Student: How does a small binder fit a site where greasy side chains sit among arginines and a glutamate? The target is holo-[acyl-carrier-protein] synthase from Actinomycetota, and the binder has 75 residues.

Target: MVGVGVDVVDPVRFEQVLARRPALEERVFTPAERELAVGAQRLSRLSTRFAAKEAAWKALGVGMGAVGLRDVEVVGGGDEAPSLSLHGRAAALASRSGVRRWHLSLTHTERTAIAFVVAEGAPGASSPTADRPSGPHPVRLDDPLD

Starting binder: SEAAKISALERMAERIDSPNALLYFIIKFYYFLDEALERFGGNMTPEQREIMARYDRLAELMREKYGDAFDLLAQ

The two are predicted to dock like this:
Amino acid sequence: MVGVGVDVVDPVRFEQVLARRPALEERVFTPAERELAVGAQRLSRLSTRFAAKEAAWKALGVGMGAVGLRDVEVVGGGDEAPSLSLHGRAAALASRSGVRRWHLSLTHTERTAIAFVVAEGAPGASSPTADRPSGPHPVRLDDPLD
Amino acid sequence: SEAAKISALERMAERIDSPNALLYFIIKFYYFLDEALERFGGNMTPEQREIMARYDRLAELMREKYGDAFDLLAQ
């Protein structure tokens, strides 16, 4: 296992940010992600996708801005299980970090959207914790929500 | 705590080194600012007013440092 990340977003709060600052949505989300976030599902889909992008950064152990938000794309999640697809510099970084597979789980309530991300390496490959002291793994991202 | 959130934003601002980092900062800045405004309401305590003043100062510093980039993304 390369790493894990979890993040929490308030869907109502996040929608307020986007509604007041319309230019942000296109910069954060791919066209495909935006297409799925219509109608009654908009708040939950945008907020869970944002949480997933943040959780992916934590799973990789990288700081903000190391990868673009649209380069971490949540695919599916309509009638099928959501998954992660990384592009560009994000894909290159994940490959160099030893990531072979991504796992994603999303859930939400009215005011809470949660994304849990696992970055899986090759079976038997060393993980970041294999060369470190036993005990809780330090937080890899300087994220104020954590 | 609301104080912890603005402190984390202040630390994030010192570490911005790319357009991607600036975009992320702007999103989190307004996310926490809007949350604080909702929680504090209209009759703020002195502590709450100080927190809001820290948001104002941080926004001003960001506009000074990044100019049009900060304003354009925040519109």

Tutor: It has to cover nonpolar surface without stranding charges, here mostly using its second helix. All structures and binding changes we discuss are computed, not measured. Each step is compared with the parent sequence, the best design so far.

Student: Is the K28M/D34N variant a weaker or stronger partner for the target?

Tutor: Weaker, by prediction. Binder M28 still lies against target F50, but the salt bridge to target E54 is gone. Binder N34 gives up the bridges to target R20 and R21. Either loss could matter.

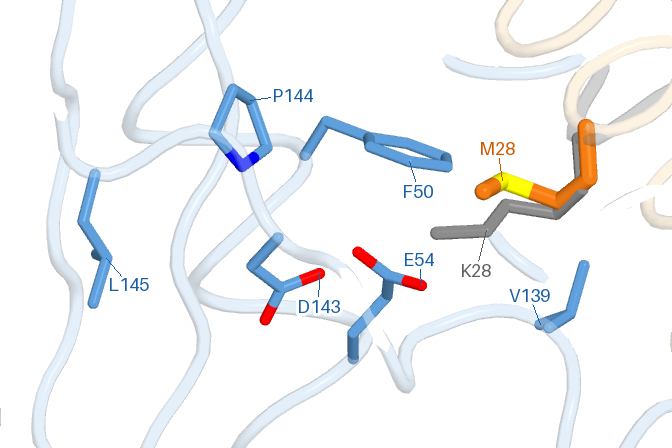
K28M, with the old side chain gray, the new one orange, and target residues including F50, E54 and L145 blue. Throughout, dashed lines are the polar contacts of just the one model drawn; the discussion ignores those that don't recur across predictions.

Student: Does Y30F/A59E sacrifice binding strength?

Tutor: No, predicted strength improves, and this becomes the parent sequence. Binder F30 meets target V17 and R21 as tyrosine does, while position 59 has no lasting target contact. Shedding the hydroxyl may suit this partly nonpolar patch, but neither swap is isolated.

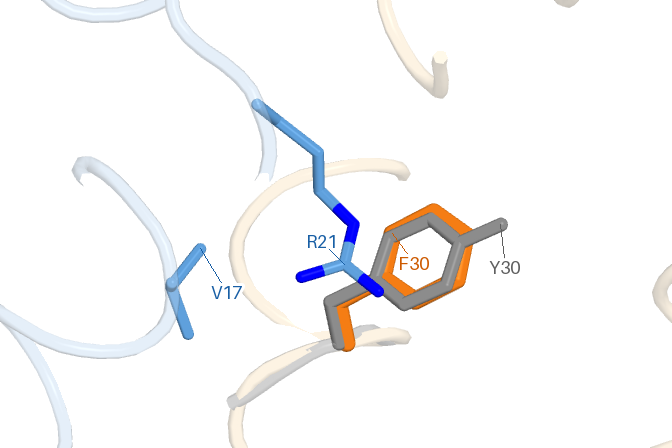
Y30F beside target V17 and R21.

Student: Tell me whether L9R/E38K hurts or helps binding.

Tutor: It hurts predicted binding badly, leaving no reliable placement for the binder. In the parent sequence, L9 has no steady partner on the target, but E38 pairs with target R13. Lysine there would plausibly repel that arginine.

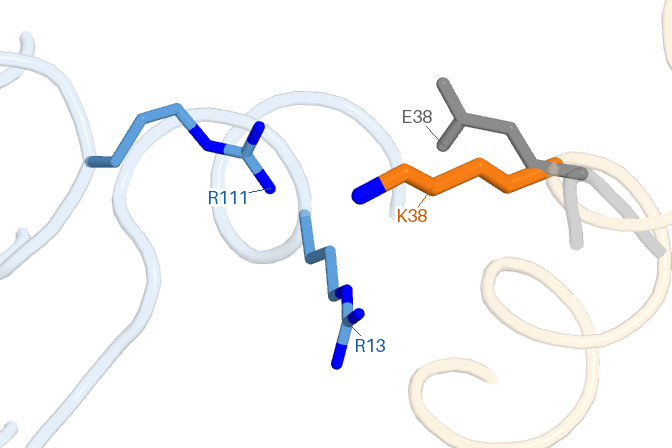
E38K with target R13 and R111.

Student: Would K28N/F32M help or hurt the interaction?

Tutor: Hurt, and greatly, in the model. Short, neutral N28 only grazes target E54, losing the salt bridge, and binder Y24 loses contact with target F50. Position 32 has no consistent contact either way, so I suspect K28N.

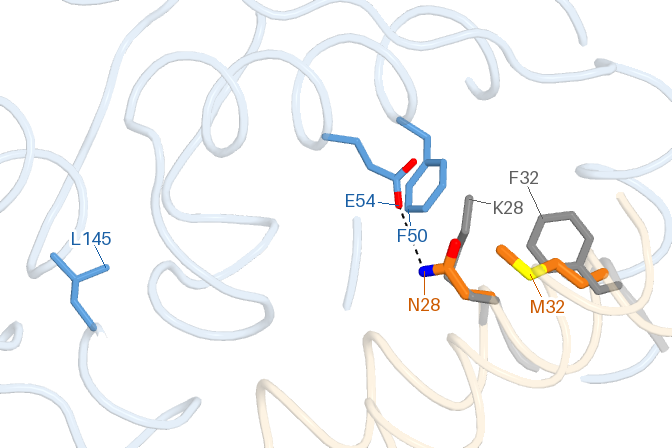
K28N/F32M with target F50, E54 and L145.

Student: Should I expect Y31H to boost binding?

Tutor: No, expect a steep decline. Binder Y31 rests against target R13 and F14 and hydrogen bonds to the D10 backbone. Histidine keeps only the R13 contact, probably because it lacks tyrosine's reach.

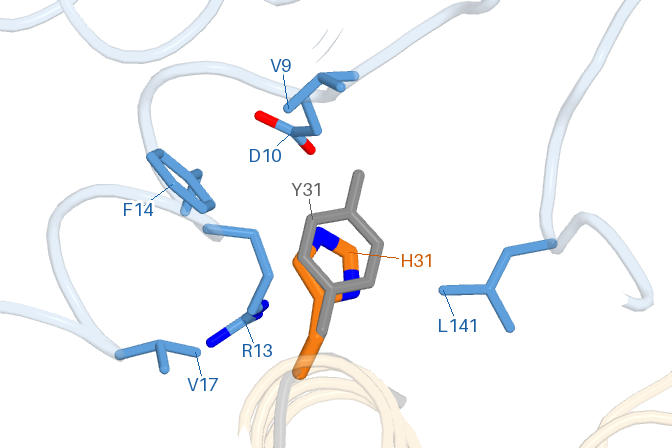
Y31H near target D10, R13 and F14.

Student: Does D34K/E35D make a weaker or stronger partner?

Tutor: A far weaker one is predicted, with no trustworthy bound arrangement. Binder D34 ordinarily bridges to target R20 and R21, and E35 lies along target R13. Lysine among arginines seems the likelier problem, though shortening E35 may contribute.

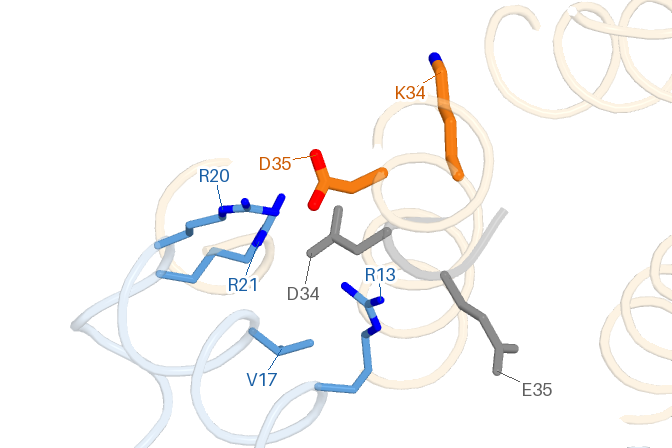
D34K/E35D overlaid on the parent sequence's pose, with target R13, R20 and R21.

Student: Does N20D/D34N cost binding strength?

Tutor: No, computed strength is about the same, and the parent sequence stays. Binder N34 loses the arginine bridges, while D20 trades target G65 for G68 and a salt bridge to R89. That bridge and new contacts with target L145 may offset the loss.

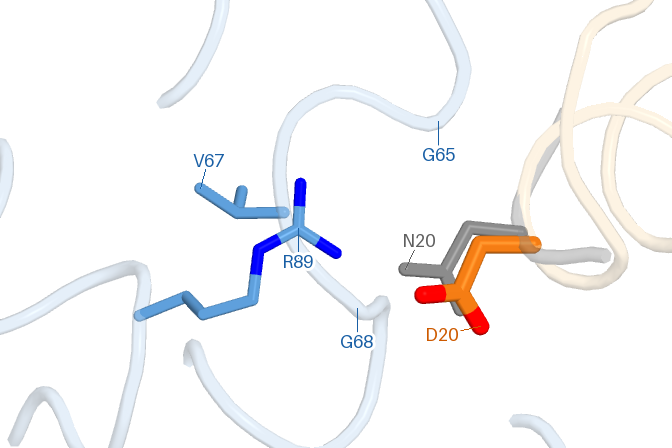
N20D with target G65, G68 and R89.

Student: Say whether K28N/E35D hurts or helps.

Tutor: It hurts modelled binding severely. Binder N28 hydrogen bonds to target E54, and D35 gains a bridge to target R13, but binder Y24 again loses target F50. A neutral hydrogen bond seems a poor substitute for lysine's charge and length.

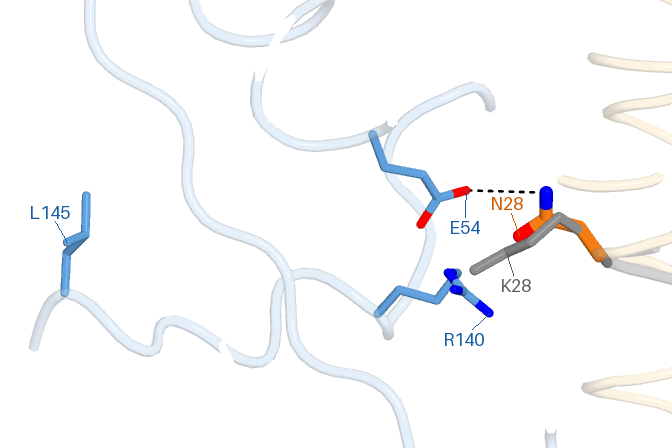
K28N with target E54, R140 and L145.

Student: Would D17T/D34I help or hurt?

Tutor: Hurt, the prediction says. Binder I34 touches target R13, Q16 and V17 but cannot form salt bridges, and binder M12 loses target M64. Position 17 stays unengaged. Nonpolar contact apparently fails to repay the losses.

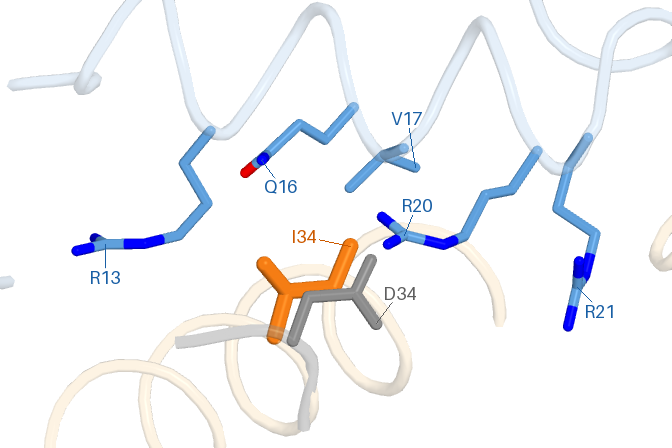
D34I among target R13, Q16, V17, R20 and R21.

Student: Is N20W/Y31I likely to boost binding?

Tutor: No, expect a large drop, with the binder's position left uncertain. Isoleucine cannot supply Y31's hydrogen bond to target D10, and tryptophan may crowd the spot where N20 meets target G65.

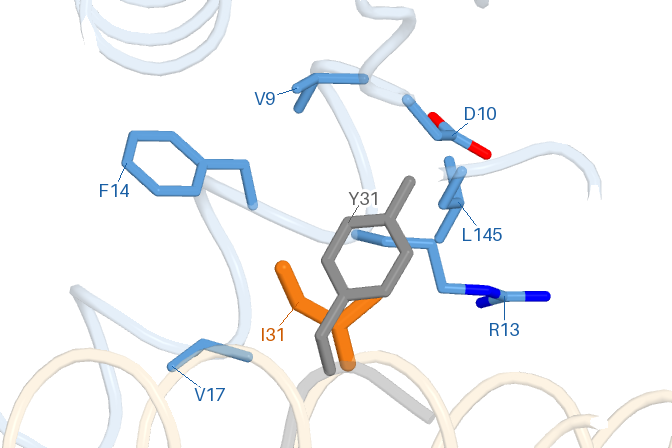
Y31I near target D10, R13 and F14.

Student: Is L22R/L73D weaker or stronger?

Tutor: Weaker, as modelled. Binder L73 covers target L24 and R27, whereas aspartate merely brushes R21. Position 22 holds no steady contact in either form, so the lost leucine is the likelier cause.

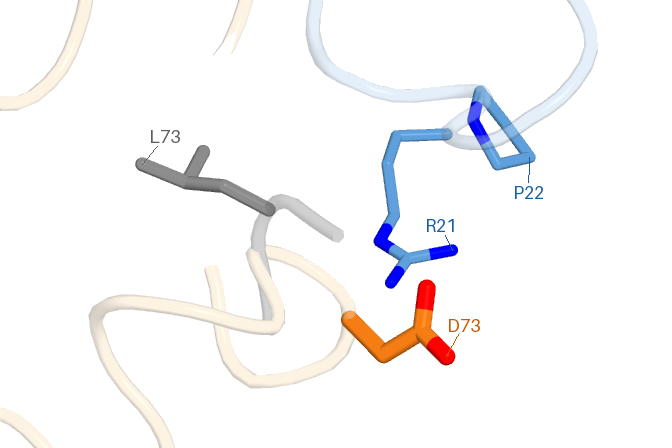
L73D with target R21 and P22, the old binder overlaid on the new pose.

Student: Does I26L sacrifice strength?

Tutor: Yes, predicted strength falls. Binder I26 has a glancing contact with target L24 that leucine does not maintain. Branching near the backbone may matter, but so faint a contact explains little.

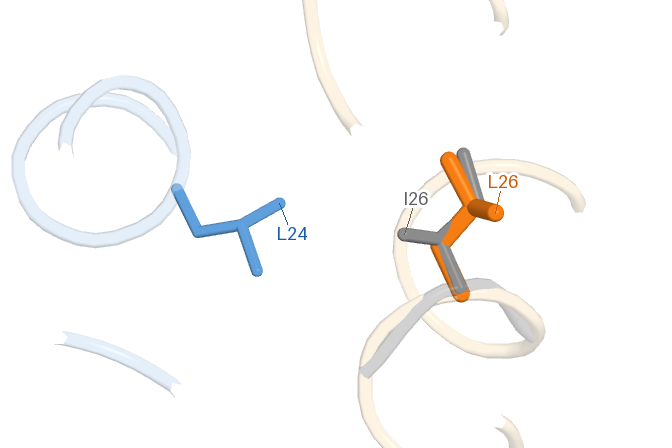
I26L beside target L24.

Student: Tell me whether D17S/A74L hurts or helps.

Tutor: It hurts in the calculation. Binder L74 makes fuller contact with target R21 than alanine does, and position 17 remains unengaged. The contacts do not explain this decline.

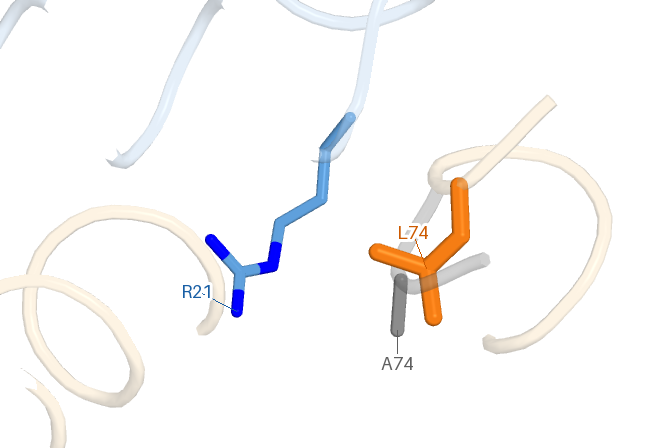
A74L beside target R21.

Student: Would I26Q/D34E help or hurt the interaction?

Tutor: It is expected to hurt. Binder Q26 loses the light touch on target L24, and E34 bridges to target R20 but no longer R21. Binder L73 also trades target R27 for R21. Polarity at 26 or extra length at 34 could be responsible.

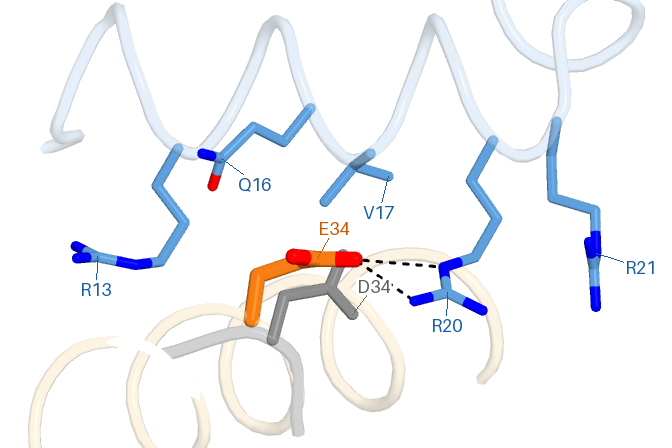
D34E with target R13, Q16, R20 and R21.

Student: Should I expect a boost from F30Y/E38M?

Tutor: No, expect a sharp decline. The restored binder tyrosine adds a hydrogen bond to target R21, while M38 touches target R13 without a salt bridge. The missing charge is a plausible cause, though the tyrosine may share the blame.

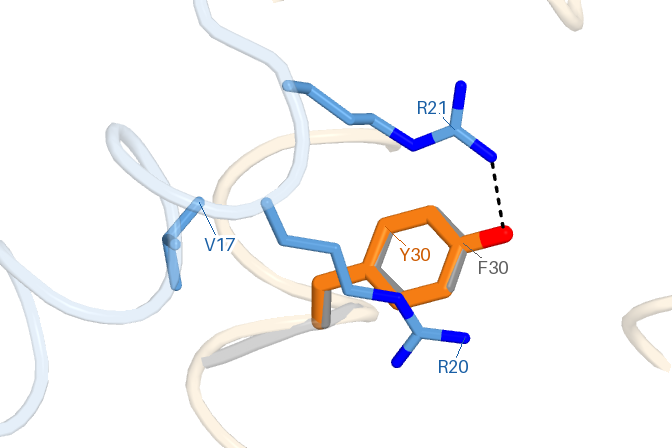
F30Y with target V17, R20 and R21.

Student: Is the L23T variant a weaker or stronger partner?

Tutor: Stronger, by prediction, so it becomes the parent sequence. Threonine keeps target L69 but releases R27 and V28. Meanwhile binder N20 and I26 settle against target G68 and L24, respectively, and binder A74's backbone hydrogen bonds to target R21. The smaller side chain may let its neighbors seat better.

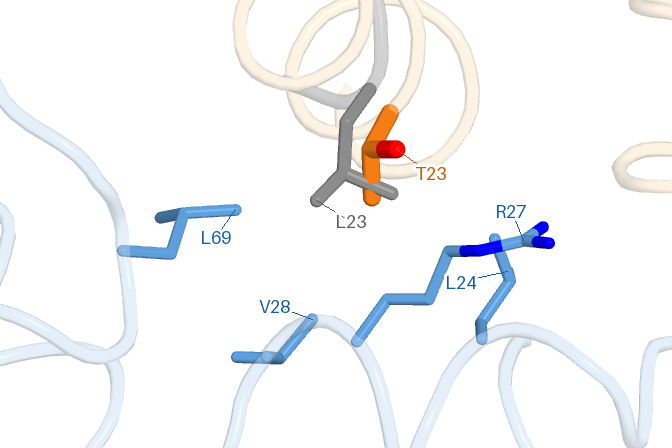
L23T among target L24, R27, V28 and L69.

Student: Does I26V/Q75N sacrifice binding strength?

Tutor: No, computed strength improves, and both swaps are kept. Binder V26 retains target L24, and N75, like glutamine, only skims target R20, R21 and P22. Binder L72 gains target A23, while the first helix loses contacts with target P144 and L145. This suggests a shift in seating, with neither swap separately creditable.

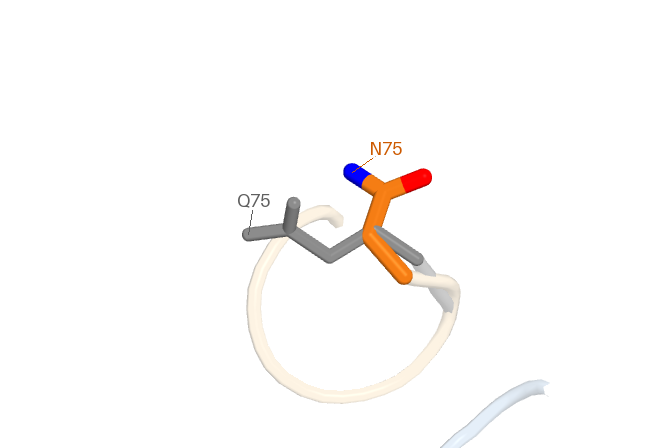
Q75N, with no target residue near enough to draw.

Student: Which design is best overall, and what does this target want?

Tutor: The one carrying L23T/I26V/Y30F/A59E/Q75N, predicted to bind far better than the start, with a confidently modelled interface.

Final binder: SEAAKISALERMAERIDSPNALTYFVIKFFYFLDEALERFGGNMTPEQREIMARYDRLEELMREKYGDAFDLLAN

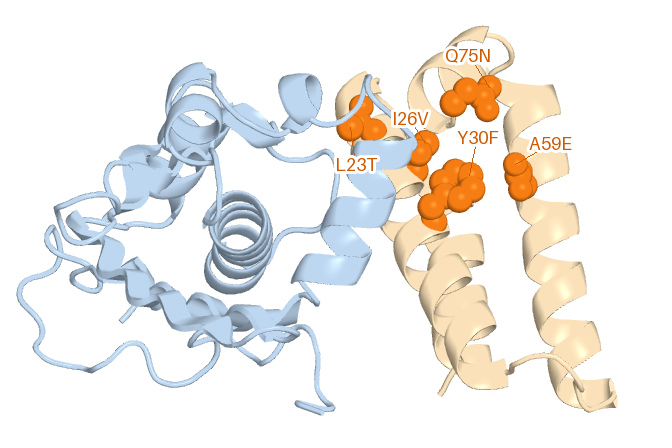
The final complex, with the target pale blue, the binder pale orange, and side chains changed from the start as orange spheres.

Tutor: The predictions favor a second helix that combines nonpolar coverage with well-placed polar groups. Binder Y24 and I27, never varied, cover the patch around target F50, with Y24 hydrogen bonding to E54. Position 28 favors lysine to pair with target E54, and 31 favors tyrosine to reach the target's D10 backbone. Acids at 34, 35 and 38 answer target R20 and R13, although losing D34 appears tolerable when other contacts compensate.

Around these, the favored designs have threonine at 23, valine at 26, phenylalanine at 30 and, in the fourth helix, leucine at 73. The predictions argue against positive charges facing the arginines, neutral residues at 28, shorter ones at 31, and leucine at 26. They also caution against assuming that a bigger side chain with fuller contact fits better.